Target: MDPNGEKWLKEFGDFSRFYVAGRGNGANIAYNTRVMAMDVDLSPLSISGIVLNQPMFSGNRRTKSELKYACDELCPLPVWDLFWELALPKGANKDHKYCNPMKDPTIINKISKLGRCLVIGFSMDPMIDRQQEFVTMLINGGAKVEAHFDVGFHGIDLIDTKRASYIVYLLKNFVS
Starting binder: MSLSDVLAKYMKIFKKDYSDDNRYPLIIYRPDDDSLVIHVPSDDDSDDDPDLRTYKFDDDGNLIEED

Folding the sequences together gives this model.
Amino acid sequence: MDPNGEKWLKEFGDFSRFYVAGRGNGANIAYNTRVMAMDVDLSPLSISGIVLNQPMFSGNRRTKSELKYACDELCPLPVWDLFWELALPKGANKDHKYCNPMKDPTIINKISKLGRCLVIGFSMDPMIDRQQEFVTMLINGGAKVEAHFDVGFHGIDLIDTKRASYIVYLLKNFVS
Amino acid sequence: MSLSDVLAKYMKIFKKDYSDDNRYPLIIYRPDDDSLVIHVPSDDDSDDDPDLRTYKFDDDGNLIEED
């Protein structure tokens, strides 16, 4: 057992500066993990905020951006519908809170407890309307949100170095 | 108008070309004072235009500051 390891973490760790982050489906997981963490005593660890890069949210009703962009060559709407059918609890639909946060009847009481929220999205993402609805929900609920919406397609930051560098810059400023 | 109406209006404003080196993204944040700040990318067909315009709204959606 290493008694000096725990002392080292206590002296150099900042438990009040913990962030949960994810991209795409990982951002969906990050958000839902943050909400679940509100019901758990994590002391001395405190989650200061979340970073949601192009979060995958959906719903039973199609949005304009889903209809406009979901017929592109890579990921048609039926593939998304099948993905959610397999990922959601048995008997659930796409308005389940894991898929569509705007349909969580309890979230209004928890929005101010999220801490700081960084949301990043792109204009040609099929999910952009959902992401903007989510940001609107956070703002109306009084969350400390910062949202950046740029021109681009879903995943552009994986192949465009200027976009990737900008996201790194945003992360550094957000957590500092 | 309401904050929801303000957001619906301004969240639709994007730059035309993502390769533009001087482009600003649309930026929305809620500072500690319960206001809403929106940085909107400008139409930057010339170097004389500002890179962005900034609007600040109160919690009721009233414009309280514009740069």

The target is an alpha/beta hydrolase fold-3 domain-containing protein from Pentapetalae, and the stretch shown may be one domain of a longer chain. The binder is a minibinder of 67 residues. Each change in binding was predicted, not measured, and the structures were computed too, so whether any of these designs really binds is unknown.

The site on the target had two main parts. One was a helix running from I128 to N140, which offered a mostly greasy face (V135, T136, I139) with polar residues such as Q132 and N140 beside it. The other was a strand from K144 to D150, with F149 as its large aromatic residue. Loop residues S123, G142, A143 and V151 lay around them.

The starting binder met these with two elements. Its first helix placed L7 and M11 on the target's helix and F14 on S123, F149 and D150, while S4 hydrogen-bonded to N140. Its first strand ran along the target's strand, with L26, I28 and R30 pairing backbone to backbone with F149, A147 and V145. R30 also reached the backbone of I139 with its side chain, D32 formed a salt bridge with K144, and L36 packed on I139. This design was the first baseline.

Trial 1 introduced the mutation I to Y at position 28, in the middle of the binder's first strand. It was predicted to be severely damaging, and the baseline stayed as it was. I28 had packed on F149 while its backbone paired with A147. With Y28 the model no longer settled on a reliable binding pose, so no new contacts can be described. A likely reason is size: tyrosine is much bulkier than isoleucine and brings a polar hydroxyl to a greasy contact.

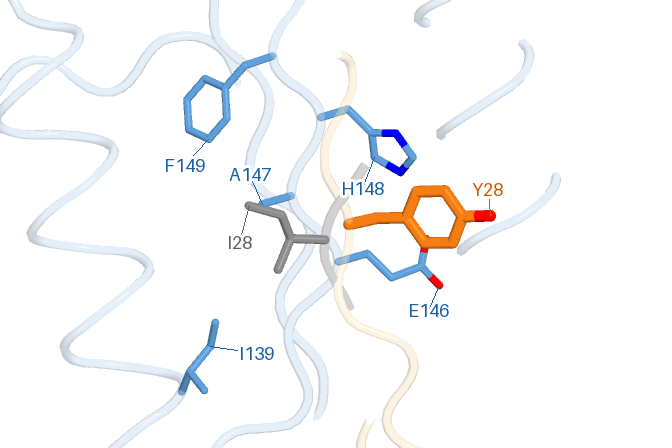
I28Y, with the old side chain in gray, the new one in orange and the target's I139, E146, A147, H148 and F149 in blue. The close-ups each come from a single predicted structure, whose polar contacts are dashed; the description keeps to bonds found in a majority of the models.

Trial 2 moved to the loop after the first helix, with the mutation Y to R at position 18. Predicted binding was reduced, so the mutation was not kept. Y18 had packed on the target's I156, whereas R18 made only slight contact with Y69 and S123. Elsewhere, P25 lost its contact with Y166 and R30 its contact with G142. Arginine probably gave up a greasy contact without finding an acidic partner for its charge.

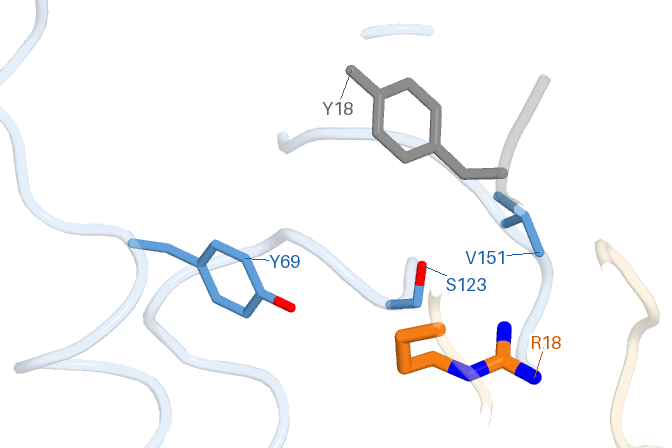
Y18R, with the old binder laid onto the new pose and the target's Y69, S123 and V151 shown.

Trial 3 tested F to L at position 14, near the end of the first helix. Predicted binding was strongly reduced, and the baseline was retained. F14 had filled the space between S123, F149 and D150. L14 is also greasy but smaller and not aromatic, and with it the predicted pose became unreliable. The flat ring, and its contact with F149 in particular, may have been what this spot needed.

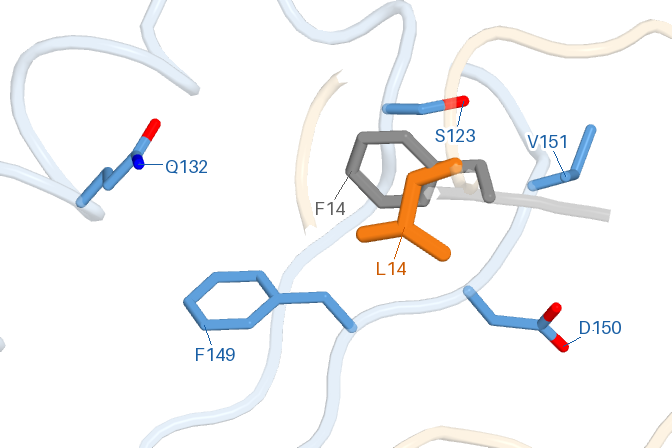
F14L, shown with the target's S123, Q132, F149, D150 and V151.

Trial 4 returned to position 18 with Y to Q. Predicted binding was essentially unchanged, and the baseline was not replaced. Q18 left I156 and packed on S123 and V151 instead, while R30 again lost its contact with G142. One modest set of contacts seems to have been exchanged for another, which suggests that the tyrosine had not been contributing much.

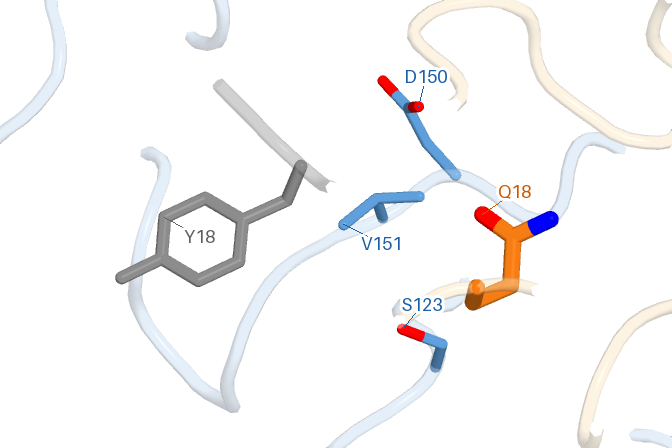
Y18Q, with the old binder laid onto the new pose and the target's S123, D150 and V151 shown.

Trial 5 changed R to D at position 30, toward the end of the first strand. This was predicted to be highly damaging and was dropped. R30 had done several jobs at once: its side chain hydrogen-bonded to the backbone of I139 and packed on I139 and G142, and its own backbone paired with V145. D30 is shorter and carries the opposite charge, so it probably could not take over the side chain's part. No dependable pose was predicted.

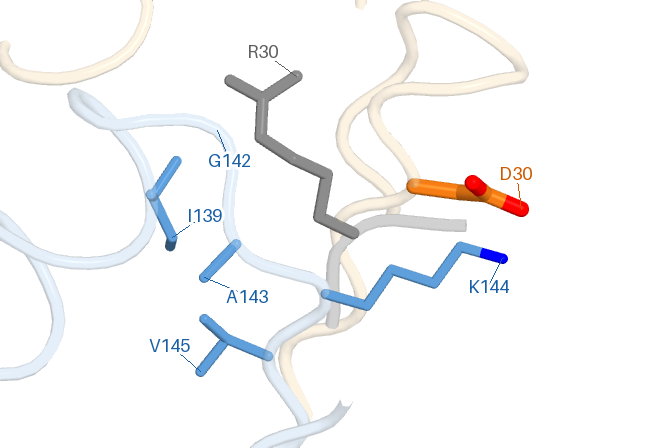
R30D, shown with the target's I139, G142, A143, K144 and V145.

Trial 6 placed Y at position 26, where the first strand begins, in place of L. Predicted binding was reduced, and the baseline stood. The contacts do not explain this. Y26 kept both the backbone pairing with F149 and the packing on it, and the binder's D34 even gained a salt bridge with K144. A contact list can look as good as before, or better, while the prediction gets worse.

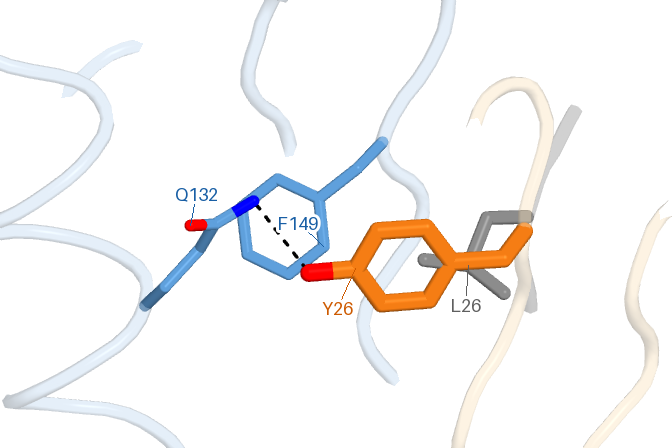
L26Y, shown with the target's Q132 and F149.

Trial 7 took position 18 from Y to W. The swap was predicted to be tolerated, with no real gain or loss, so the baseline did not change. W18 packed on V151 rather than I156, and R30 lost its contact with G142, as in the other trials at this position. A larger aromatic ring brought no visible advantage, in keeping with a spot that offers little for a side chain to grip.

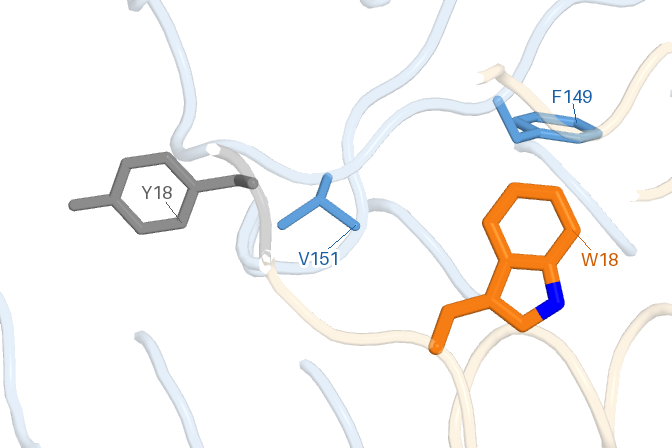
Y18W, with the old binder laid onto the new pose and the target's F149 and V151 shown.

Trial 8 cut the side chain at position 18 down, from Y to A. Predicted binding was improved, and Y18A was carried forward into a new baseline. On paper the interface shrank: A18 only grazed S123 and V151, P25 lost D150 and Y166, and R30 lost G142. The one gain was K15 packing on Q132. The contacts therefore don't account for the improvement. Perhaps a small residue simply suited this loop better than a large one with no good pocket to fill.

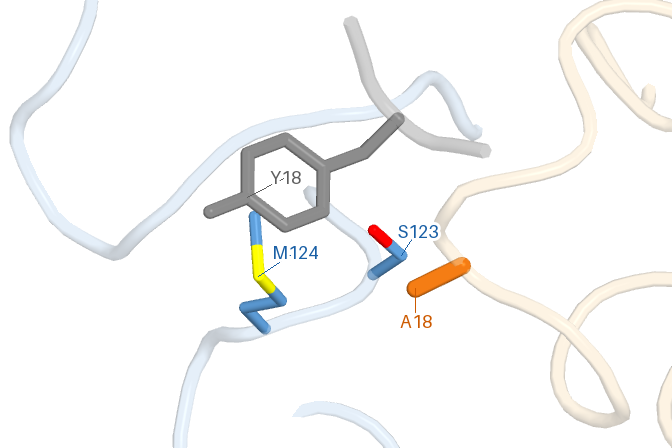
Y18A, with the old binder laid onto the new pose and the target's S123 and M124 shown.

Trial 9, on the new baseline, changed R to N at position 30. Predicted binding fell sharply, and the mutation was rejected. In this baseline R30 packed on I139 and paired through its backbone with V145. N30 is polar but short and uncharged, and the model again found no trustworthy pose. Since D30 had failed in the same way, a negative charge cannot be the whole explanation; both replacements lacked arginine's length and positive charge.

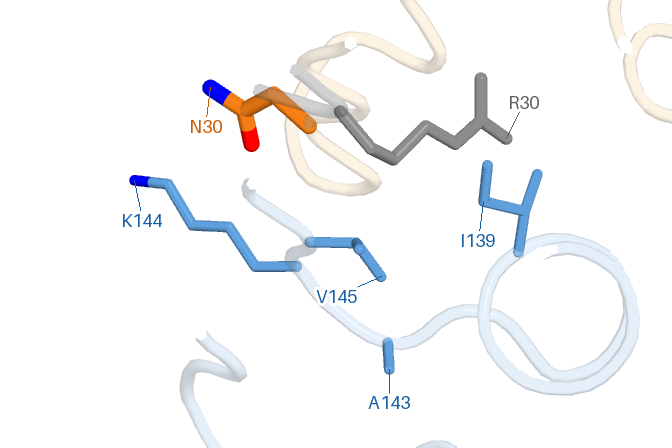
R30N, shown with the target's I139, A143, K144 and V145.

Trial 10 put P in place of N at position 22, in the loop leading to the first strand. It was predicted to be strongly damaging, and the baseline was left alone. N22 had no lasting contact with the target, so no lost contact explains the result. The cause more likely lay within the binder: proline is rigid and lacks the backbone hydrogen that other residues can offer, which may have disturbed the loop. The pose could not be predicted with confidence.

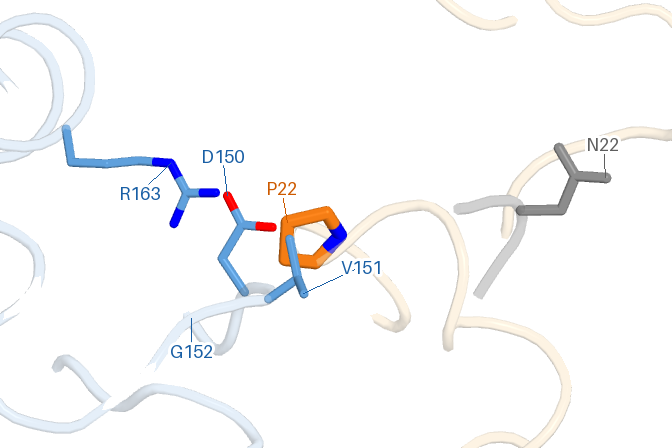
N22P, with the variant laid onto the earlier design's pose and the target's D150, V151, G152 and R163 shown.

Trial 11 replaced M with Y at position 11, in the middle of the first helix. Predicted binding was greatly reduced, and the baseline held. M11 had packed on Q132 and V135 of the target's helix. Methionine is slim and flexible, while tyrosine is broad and stiff, so the ring probably did not fit between the two helices. No clear pose emerged.

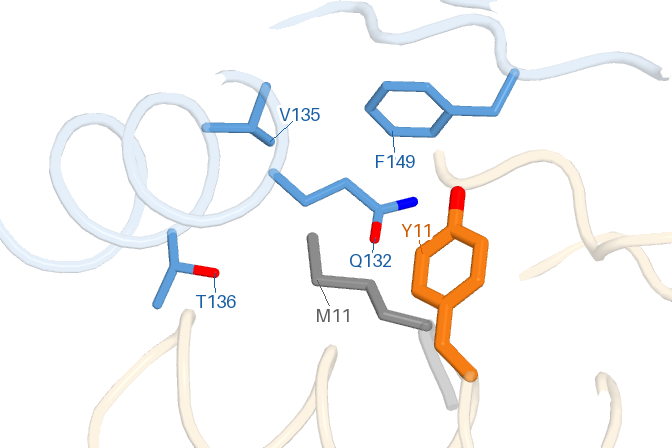
M11Y, with the variant laid onto the earlier design's pose and the target's Q132, V135, T136 and F149 shown.

Trial 12 made the mutation L to Y at position 36, in the binder's second strand. It was predicted to be very damaging and went no further. L36 had packed on I139; Y36 had no steady contact with the target, and the whole binder shifted. L7 lost T136 and I139, and M11 lost Q132. A larger, more polar side chain here seems to have cost the greasy contacts around I139.

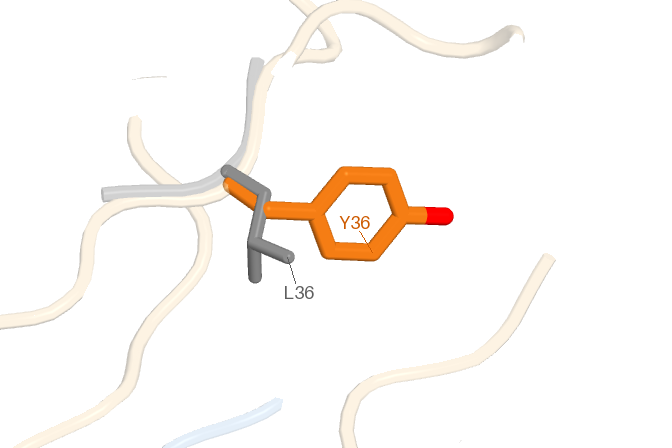
L36Y, with the old binder laid onto the new pose and no target residue close enough to be drawn.

Trial 13 came back to position 11, this time with M to P. Predicted binding was reduced, though less drastically than with tyrosine, and the baseline remained. P11 had no steady contact with the target, and the binder moved. S4 lost its hydrogen bond to N140, and L7 lost T136 and I139. L3 took over those last two contacts, and Y24 gained a hydrogen bond to Q132, but this did not make up for the change. Proline commonly disrupts the middle of a helix, which is a plausible cause.

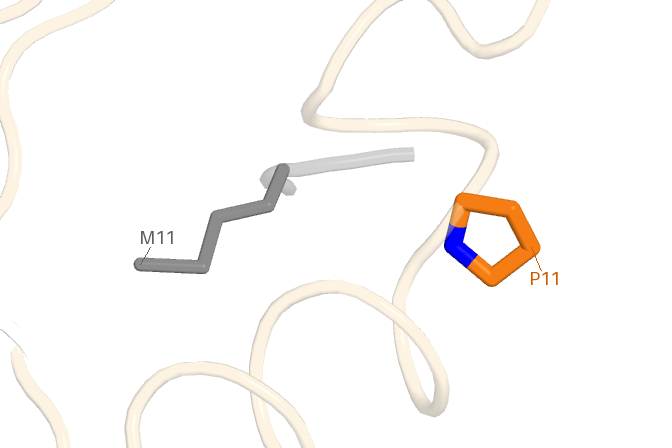
M11P, with the old binder laid onto the new pose and no target residue close enough to be drawn.

Trial 14 changed L to K at position 3, near the start of the first helix. Predicted binding was improved, and L3K joined Y18A in the baseline. L3 had only brushed I139 and N140, and K3 only brushed I139, so the lysine made no strong contact of its own. Elsewhere, R23 packed on V151, P25 regained D150 and R30 hydrogen-bonded to the backbone of G142, while K15 lost Q132. A charged residue may simply suit a mostly exposed position better than a greasy one, but the link to the distant gains is unclear.

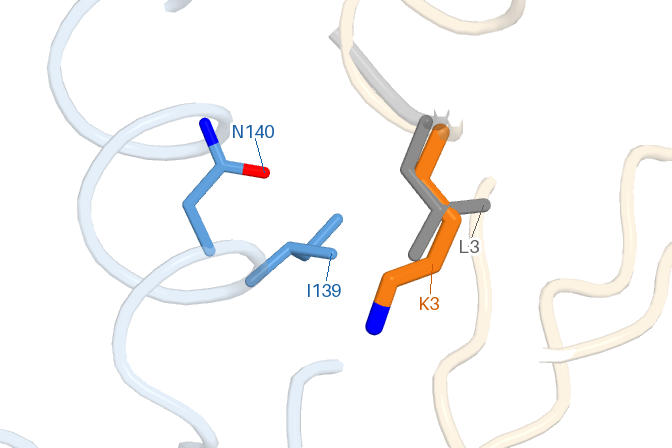
L3K, shown with the target's I139 and N140.

Trial 15 swapped D for P at position 32, just past the first strand. Predicted binding was reduced, and the mutation was discarded. D32 had packed on K144 and formed a salt bridge with it; P32 carries no charge and made no steady contact. Y29 also lost E146, P25 lost D150, and R30 exchanged the backbone of A143 for that of I139. The lost charge pair is the simplest explanation, though proline's stiffness may have added to it.

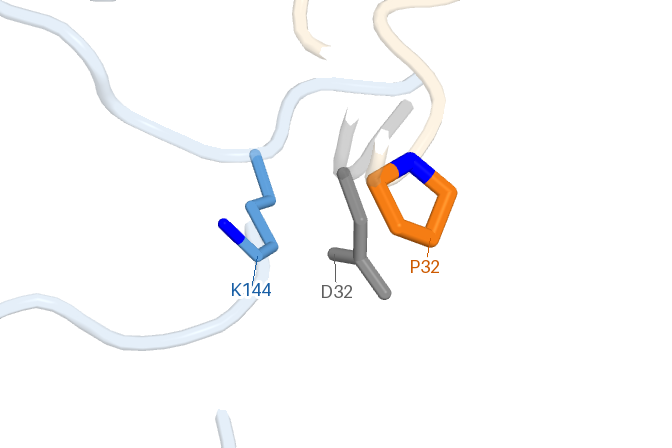
D32P, shown with the target's K144.

Trial 16 turned P into F at position 25, just before the first strand. Predicted binding was reduced, and the baseline stayed in place. F25 gained both packing on F149 and a backbone pairing with it, and R23 paired with V151. However, the binder shifted: L7 traded I139 for V135, M11 traded V135 for F149, and F14 lost I128. The bulky ring probably won its own contact at the expense of the helix's fit.

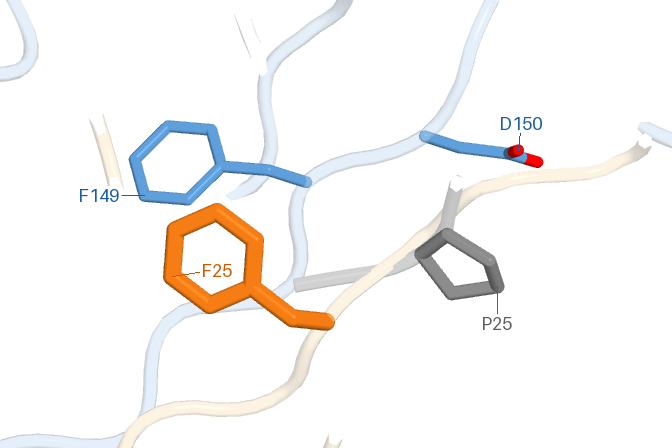
P25F, shown with the target's F149 and D150.

Trial 17 changed I to R at position 27, in the first strand. Predicted binding was unchanged, so the baseline was kept. R27 packed on H148 just as I27 had. Y24 gained a backbone hydrogen bond to D150, while R23 lost V151. Evidently the contact with H148 could be made by a greasy side chain or by a long charged one.

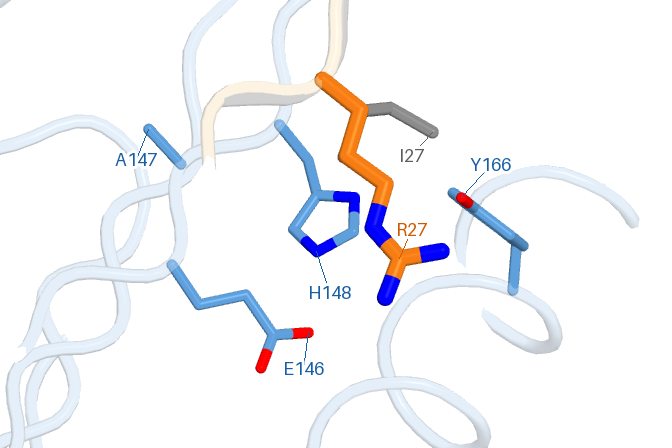
I27R, shown with the target's E146, A147, H148 and Y166.

The overall best was therefore the baseline carrying Y18A and L3K, with predicted binding far better than that of the starting design.

Final binder: MSKSDVLAKYMKIFKKDASDDNRYPLIIYRPDDDSLVIHVPSDDDSDDDPDLRTYKFDDDGNLIEED

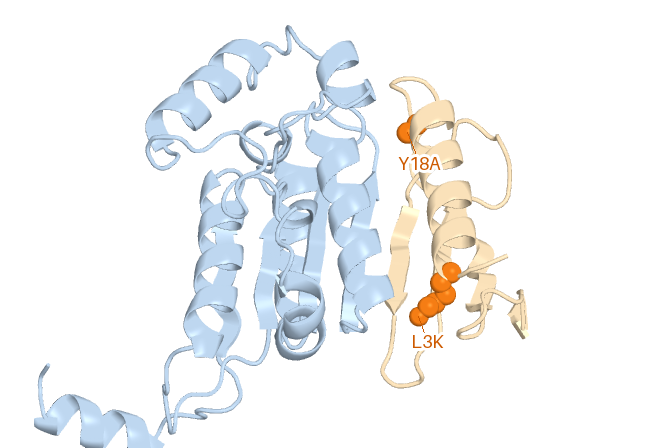
The whole final complex, with the target in pale blue, the binder in pale orange and the side chains changed from the start, at positions 3 and 18, as orange spheres.

Its pose was predicted with confidence. The main contacts of the starting design remained, and three charged residues did more: K15 formed a salt bridge with D129, R23 formed one with D150, and R30 hydrogen-bonded to the backbones of G142 and A143. These gains appeared with the two mutations together, so they cannot be credited to either alone.

For this target, the predictions favor a binder that keeps its greasy core closely matched in shape. Against the target's helix, that means slim, flexible or branched side chains: L7 on T136 and I139, M11 on Q132 and V135, and L36 on I139. Tyrosine was predicted to be highly damaging at both 11 and 36. Around F149, the predictions favor an aromatic ring at 14, where leucine fell short, and aliphatic residues at 26 and 28, where tyrosine did.

Position 30 calls for a long, positively charged side chain that can reach the backbone around G142, since neither aspartate nor asparagine could replace arginine. An acid at 32 suits K144, though only proline was tried against it. Position 27 is more forgiving and accepted isoleucine or arginine.

At the edges, less was predicted to be more. Alanine did best at 18, where glutamine and tryptophan merely matched tyrosine and arginine was worse, and lysine beat leucine at 3. The things to avoid are bulky rings forced into the core or at position 25, and proline within the first helix or at 22 and 32, even where the original residue doesn't touch the target.